Q: A phenylalanine stands out at this site on an anti-sigma factor antagonist from the Bacteroidota/Chlorobiota group, with a nanobody's framework and CDR3 both gathered around it. The target sequence is: MLTIDHISDGVIRLSGRFDAAQADMAMKELENVSDDTTLDFEELAYISSMGLGILIKTHKQLQEKGKVMRIINVNKHIKDVFRFTSLDKIFKIE

The starting nanobody, numbered sequentially along its chain, is: QVQLVESGGGLVQAGGSLRLSCAASGSISSSDPVGWYRQAPGKQRELVAAIFSLGIRVYADSVKGRFTLSRDNAKNTVYLQMNSLKPEDTAVYYCNVGLNRDYWGQGTQVTVSS

Here is the predicted structure of the unmutated complex.
């Protein structure tokens, strides 16, 4: 199950598993971000290929407005996924 | 169990075009990511172009505007149209299906002469 919480101005925490079943909810929660956004992955254990697609969509949406999507607190598994897909060269990851 | 066969590579003069094909031996799910990577001698493999879930296309900055990725689900085939080729595009091109780092085709050589 995936939980998305707006913790503070511009900071959104994703918790649990970002699998394909969560895609519609995640797109709805992220479709209206319009300013610099930090996605906090501290409690995110897993991301599917559908989850990656949603992140790319959000990144492009913000980039079109001259804004930045940052991702922080990424675990080793998800870092390996980003590296394999070369998304580590596209996303701003701390 | 899906096997991938790349084709369409060759020697081409700078400014020319090539169309690469990646044929799969079995059905590729429409939700599976598909993409092209390339590796030049002495360099790491890099993403060239991919179609992710949701149909979102990503291109490496070095090829944006010159390369176009498409897929034909009826033929289980992914294409990479490469225009305005540069010597820097010289590499072996590999296709990949589904974020599976163990599922690569044999590759097809592209050599761009100046």

What does their interface look like?

A: That residue is target Phe84, met by binder Tyr37, Leu99, Arg101 and Trp104. Binder CDR2 lies against a helical surface running from target Ser49 to Lys57. All structures and outcomes here are computed predictions, with no laboratory measurement behind them. Each variant is compared with the parent sequence, the best design up to that point.

Q: What does p.Pro33Phe do in the binder's CDR1?

A: It is predicted to stabilize the complex greatly, and the variant becomes the parent sequence. Proline rested against target Ser49. Phenylalanine hydrogen-bonds to that serine through its backbone and reaches target Thr85, which binder Leu99 stops touching. The gain plausibly combines aromatic packing with a backbone NH, something proline lacks.

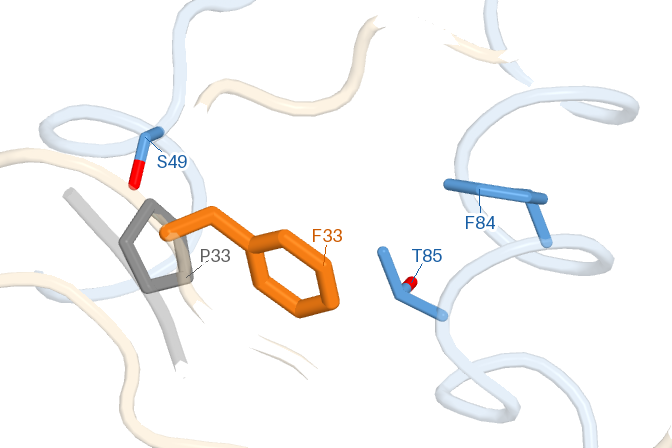
The p.Pro33Phe edit near target Ser49, Phe84 and Thr85, with the old side chain gray, the new one orange and target residues blue. Only one of the repeated predictions is pictured each time, with dashes for its possible hydrogen bonds; the description keeps to bonds found in a majority of the models.

Q: And p.Phe52Pro, in CDR2?

A: This edit is predicted to destabilize the complex severely, so Phe52 stays. Its ring lies against target Leu52, Ile56, Thr85 and Leu87, a largely hydrophobic patch. The proline variant has no reliable predicted arrangement, leaving its contacts unknown. Losing the large ring is a likely cause, and proline may also strain the backbone.

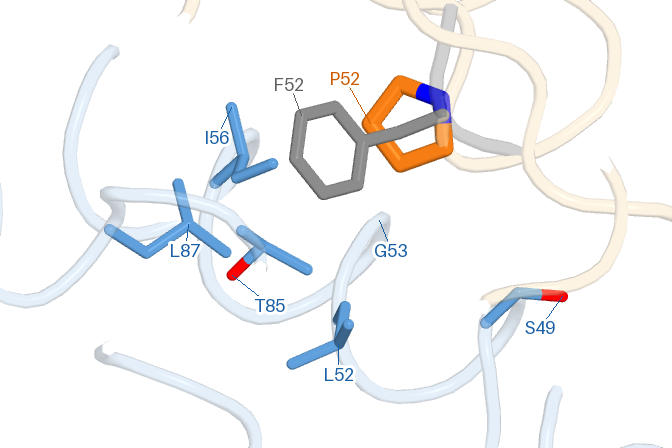
The p.Phe52Pro edit with target Leu52, Ile56, Thr85 and Leu87.

Q: How does p.Val58Thr, further along CDR2, fare?

A: Threonine is predicted to stabilize the complex and joins the parent sequence. Valine packed against target Ile90, whereas threonine only grazes it. The two are similar in shape, and a hydroxyl might suit a partly exposed position, but the contacts do not explain the gain.

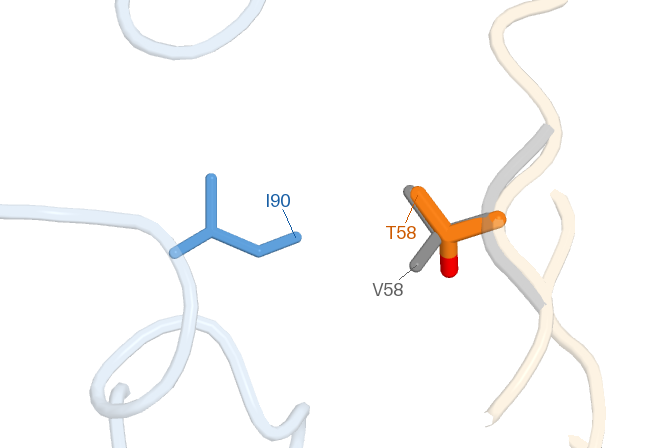
The p.Val58Thr edit beside target Ile90.

Q: What about p.Arg101Phe in CDR3?

A: Predicted stability is about the same, and the parent sequence keeps arginine. Both side chains lie against target Phe84, and phenylalanine adds target Val81. Meanwhile binder Ser53 gains a backbone hydrogen bond to target Ser49, and binder Leu99 leaves Phe84. These gains and losses may cancel.

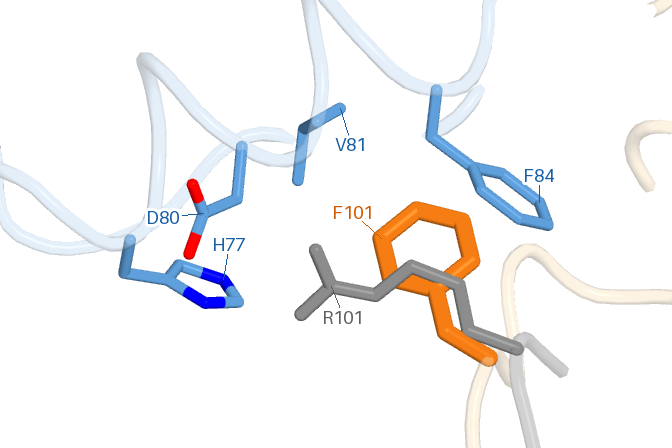
The p.Arg101Phe edit near target Asp80, Val81 and Phe84.

Q: What follows from p.Leu99Glu, also in CDR3?

A: Glutamate is predicted to destabilize the complex and is not kept. Leucine touches target Ser49 and Phe84, while glutamate retains only Phe84. A carboxylate is probably a poor substitute for a hydrophobic side chain beside that aromatic ring.

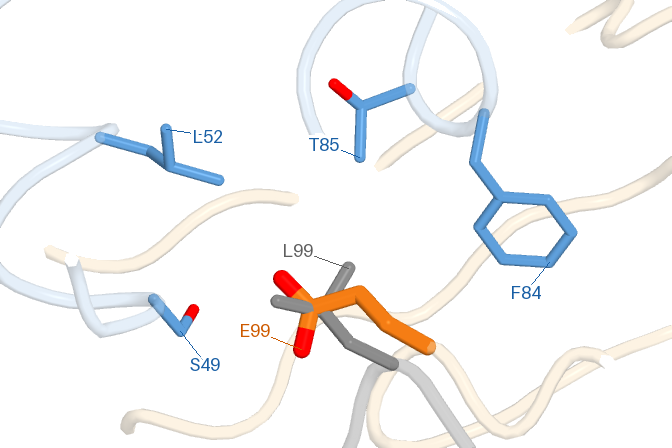
The p.Leu99Glu edit among target Ser49, Phe84 and Thr85.

Q: And p.Leu99Asn at the same position?

A: It too is predicted to destabilize the complex, so leucine remains. Asparagine holds on to target Phe84 but not Ser49, and binder Ser31 and Ser53 each lose a hydrogen bond to that serine. Since asparagine is uncharged, the trouble at this position seems to extend to polarity in general.

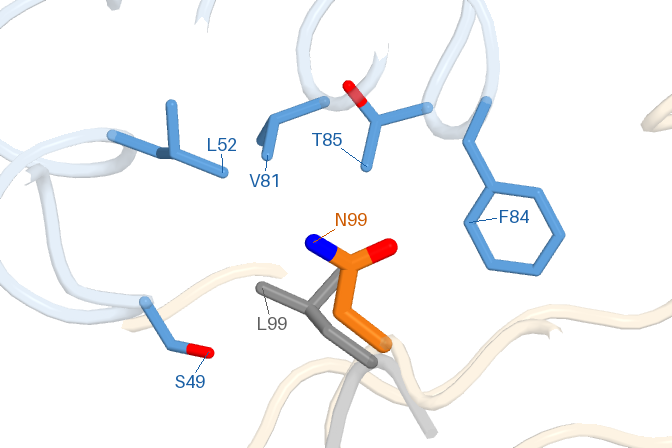
The p.Leu99Asn edit with target Ser49, Val81 and Phe84.

Q: What happens with p.Ser31Ala in CDR1?

A: The prediction shows essentially no change in stability, and serine stays. Binder residue 31 hydrogen-bonds to target Ser49 through its backbone, which alanine does as well. The serine hydroxyl appears dispensable.

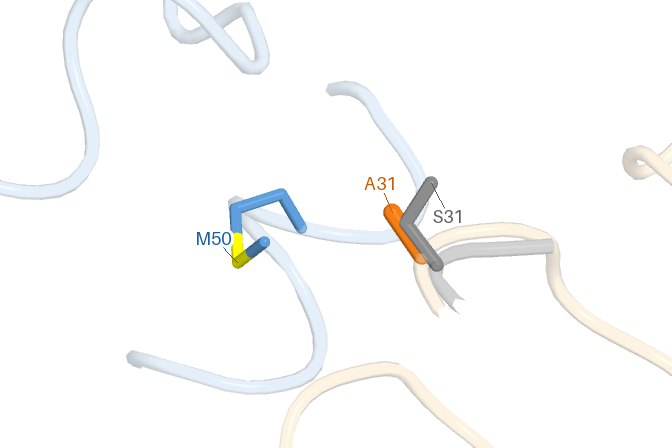
The p.Ser31Ala edit beside target Met50.

Q: How about p.Phe33Ile in the same loop?

A: Isoleucine is predicted to destabilize the complex sharply, and Phe33 is retained. The backbone hydrogen bond to target Ser49 and the packing on target Thr85 give way to simple contact with target Ser49 and Leu52. Binder Ser31 and Ser53 also lose hydrogen bonds to Ser49. Hydrophobicity alone seems insufficient, perhaps because isoleucine branches close to the backbone and shifts the loop.

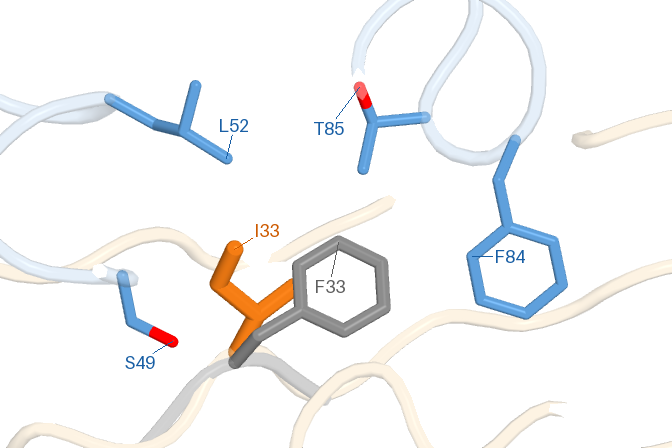
The p.Phe33Ile edit among target Ser49, Leu52 and Thr85.

Q: What does p.Ser53Lys do in CDR2?

A: The edit is predicted to destabilize the complex and is dropped. Serine hydrogen-bonds to target Ser49 and to the backbone of target Met50, while lysine merely leans on both. Binder Ser31 and Phe33 lose their bonds to Ser49 too, although binder Arg101 gains a salt bridge with target Asp80. A long side chain probably crowds this spot.

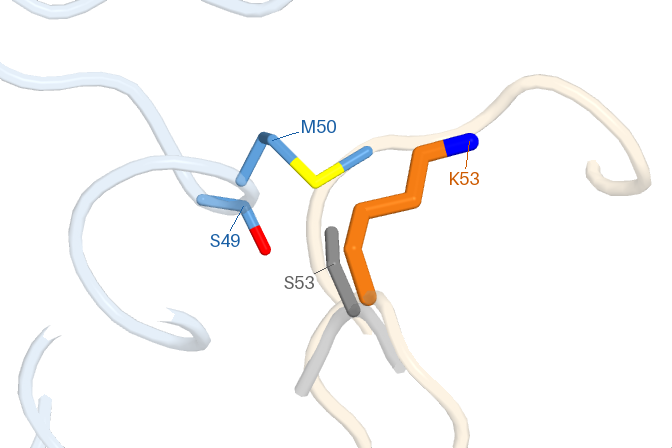
The p.Ser53Lys edit next to target Ser49 and Met50.

Q: And p.Ser53Gly?

A: Glycine is predicted to stabilize the complex, and this variant becomes the parent sequence. Serine's contacts with target Ser49 and Met50 are replaced by hydrogen bonding from the glycine backbone to Ser49, including to that residue's own backbone. Binder Arg101 gains the salt bridge with target Asp80, and binder Leu54 loses touch with target Gly53. As lysine also produced that bridge, the likelier explanation is that glycine lets the main chain settle against Ser49.

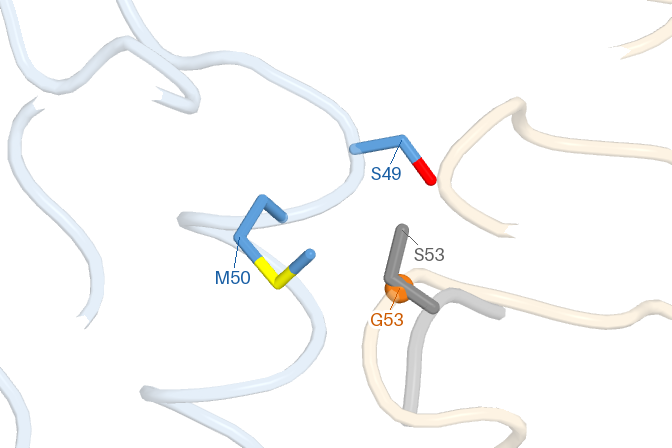
The p.Ser53Gly edit at target Ser49 and Met50.

Q: With binder Gly53 in place, what does p.Ser31Ala do?

A: Again the predicted stability hardly moves, and serine is kept. This time alanine gives up the backbone hydrogen bond to target Ser49 and rests on target Met50. That particular bond appears replaceable.

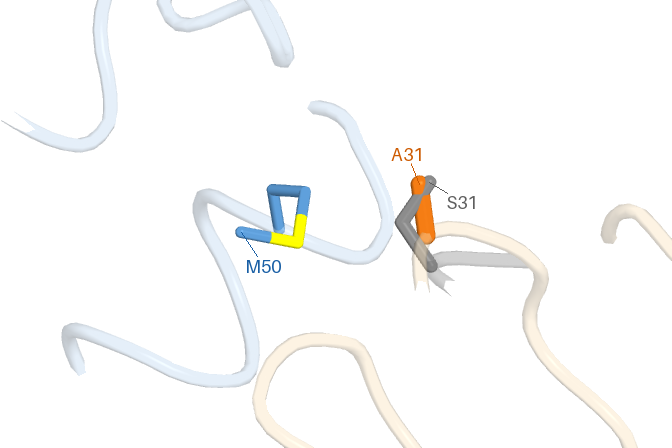
The p.Ser31Ala edit near target Met50.

Q: What about p.Leu99Glu on this parent sequence?

A: Here as well, glutamate is predicted to destabilize the complex and is discarded. Leucine now touches only target Phe84, and so does glutamate. The contacts therefore show no cause, though partly burying a charge beside the ring would be costly.

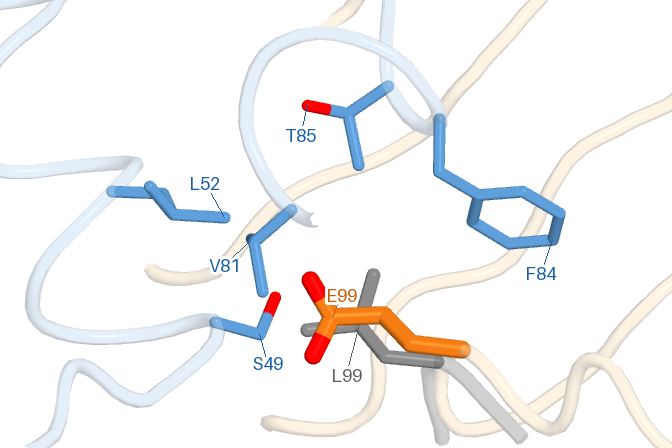
The p.Leu99Glu edit with target Val81, Phe84 and Thr85.

Q: How does p.Ser31Glu fare in CDR1?

A: It is predicted to leave the complex about as stable as before, and the parent sequence is unchanged. Like alanine, glutamate trades the backbone bond to target Ser49 for contact with target Met50. Tolerance of both a small and a charged side chain suggests an exposed position.

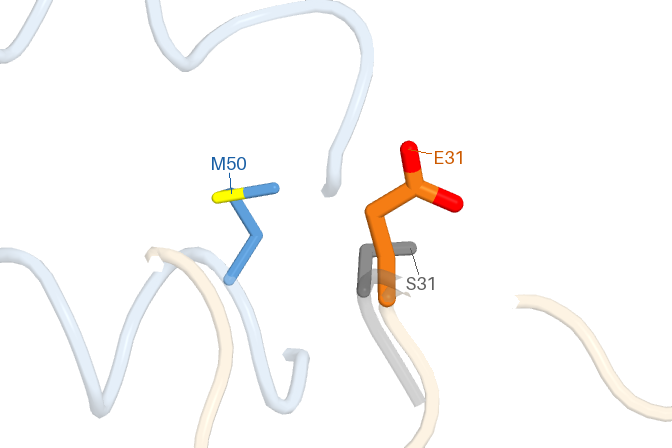
The p.Ser31Glu edit alongside target Met50.

Q: And p.Phe33Ile, now alongside binder Gly53?

A: Once more it is predicted to destabilize the complex greatly, so phenylalanine stays. Isoleucine keeps contact with target Thr85 this time, but touches target Ser49 without the backbone hydrogen bond. In the binder's CDR3, Leu99 picks up target Val81, and Arg101 swaps its salt bridge with target Asp80 for a hydrogen bond to that residue's backbone. Both isoleucine variants lack the bond from position 33 to Ser49, suggesting that the ring helps position the backbone.

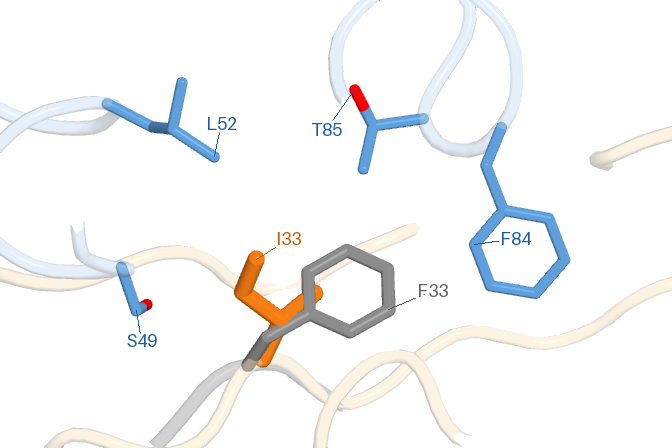
The p.Phe33Ile edit near target Ser49, Phe84 and Thr85.

Q: What does p.Leu99Tyr do in CDR3?

A: Tyrosine is predicted to destabilize the complex, and leucine is retained. Where leucine meets only target Phe84, tyrosine also reaches target Ser49, Leu52 and Thr85 and hydrogen-bonds to the Ser49 backbone. The richer contacts do not explain the loss. One possibility is that a bulky, polar-tipped ring competes for space with binder Phe33, which also meets Ser49 and Thr85.

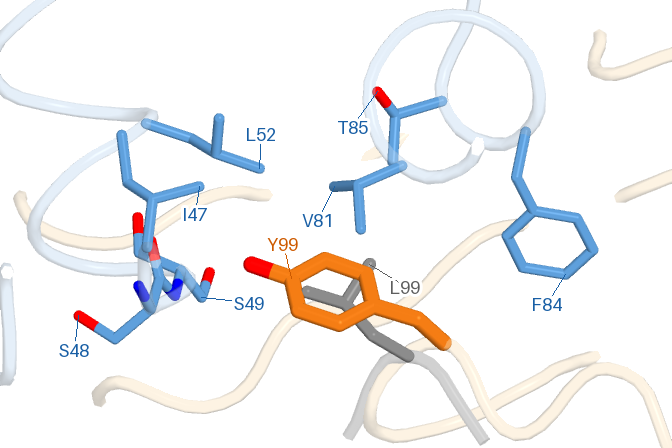
The p.Leu99Tyr edit among target Ser49, Leu52, Phe84 and Thr85.

Q: What comes of p.Arg101Phe on the current parent sequence?

A: No appreciable change in stability is predicted, and arginine remains. It packs on target Asp80 and Phe84 and forms the salt bridge with Asp80, whereas phenylalanine keeps only Phe84. The bridge thus seems to add little, as is common for exposed charge pairs.

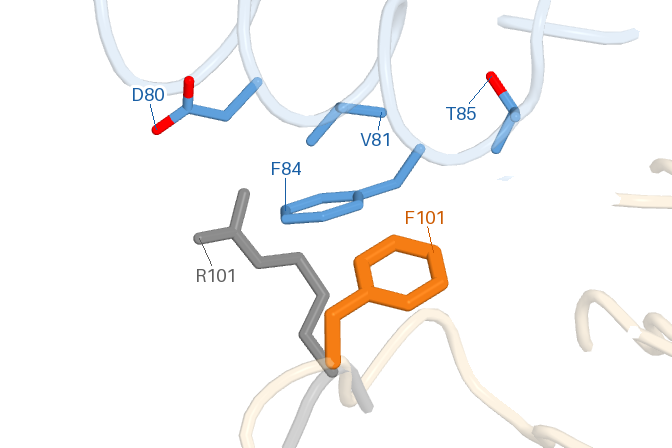
The p.Arg101Phe edit beside target Asp80 and Phe84.

Q: How about p.Leu54Glu in CDR2?

A: This edit is predicted to destabilize the complex and is not carried forward. Leucine spans target Met27, Met50, Ile54 and Lys57, but glutamate keeps only Met50. Binder Ser31 also exchanges its bond to target Ser49 for contact with Met50. Despite the nearby lysine, this greasy surface apparently prefers a nonpolar partner.

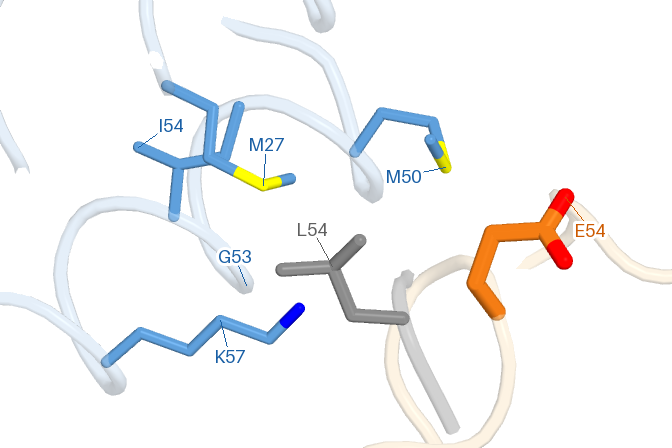
The p.Leu54Glu edit with target Met27, Met50, Ile54 and Lys57.

Q: And p.Phe52Leu, in the same loop?

A: Leucine is predicted to destabilize the complex, so Phe52 stays. It preserves contact with target Ile56 and Thr85 but falls short of target Leu52 and Leu87. Binder Ser31 and Phe33 lose their backbone bonds to target Ser49, binder Ile56 leaves target Lys57, and binder Leu54 regains target Gly53. Taken with proline, this suggests that the patch needs a large ring to fill it and steady the neighboring loops.

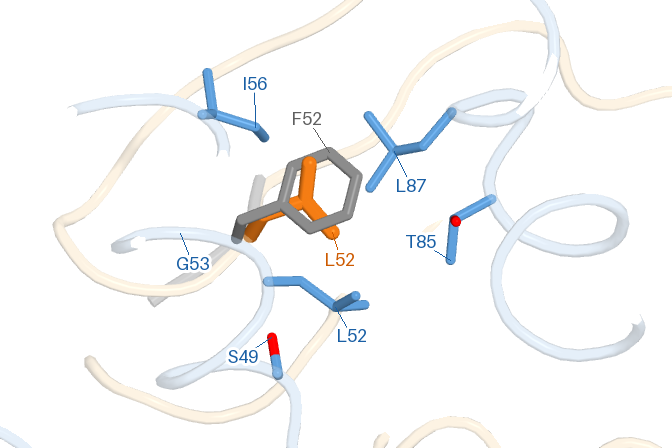
The p.Phe52Leu edit against target Leu52, Ile56, Thr85 and Leu87.

Q: Which design is best overall?

A: The one carrying p.Pro33Phe, p.Ser53Gly and p.Val58Thr. Its interface is modelled with confidence, and together the edits are predicted to stabilize the complex greatly relative to the start. Its sequence is: QVQLVESGGGLVQAGGSLRLSCAASGSISSSDFVGWYRQAPGKQRELVAAIFGLGIRTYADSVKGRFTLSRDNAKNTVYLQMNSLKPEDTAVYYCNVGLNRDYWGQGTQVTVSS

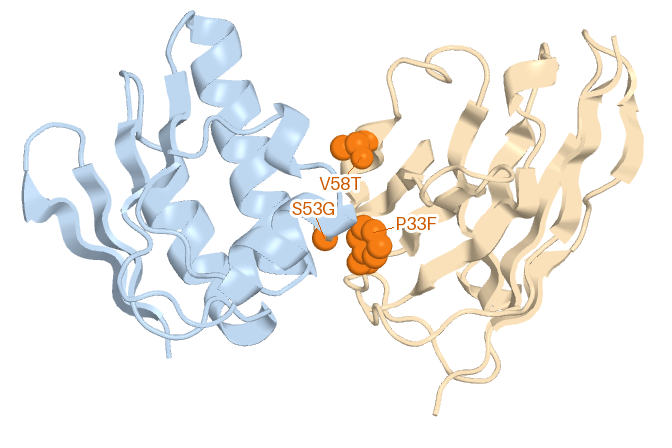
The whole final complex, with the target pale blue, the binder pale orange and the side chains that differ from the start as orange spheres.

Q: What does this target want from a binder?

A: The predictions favor phenylalanine at binder positions 33 and 52, the first against target Thr85 and the second over target Leu52, Ile56, Thr85 and Leu87. They favor backbone hydrogen bonds to target Ser49 from binder Phe33 and Gly53. Leucine is preferred at binder position 54, on the surface around target Met50, and at 99, beside target Phe84. Binder Tyr37 and Trp104 also meet Phe84, and binder Ile56 lies along the helix bearing target Lys57, though none of these is varied. Threonine is favored over valine at binder position 58 for unclear reasons, while 31 and 101 tolerate the substitutions tried.

In the binder, the predictions argue against proline or smaller aliphatic residues in place of either phenylalanine, a long side chain at 53, an acidic one at 54, and polar or bulkier replacements at 99, even those that add contacts.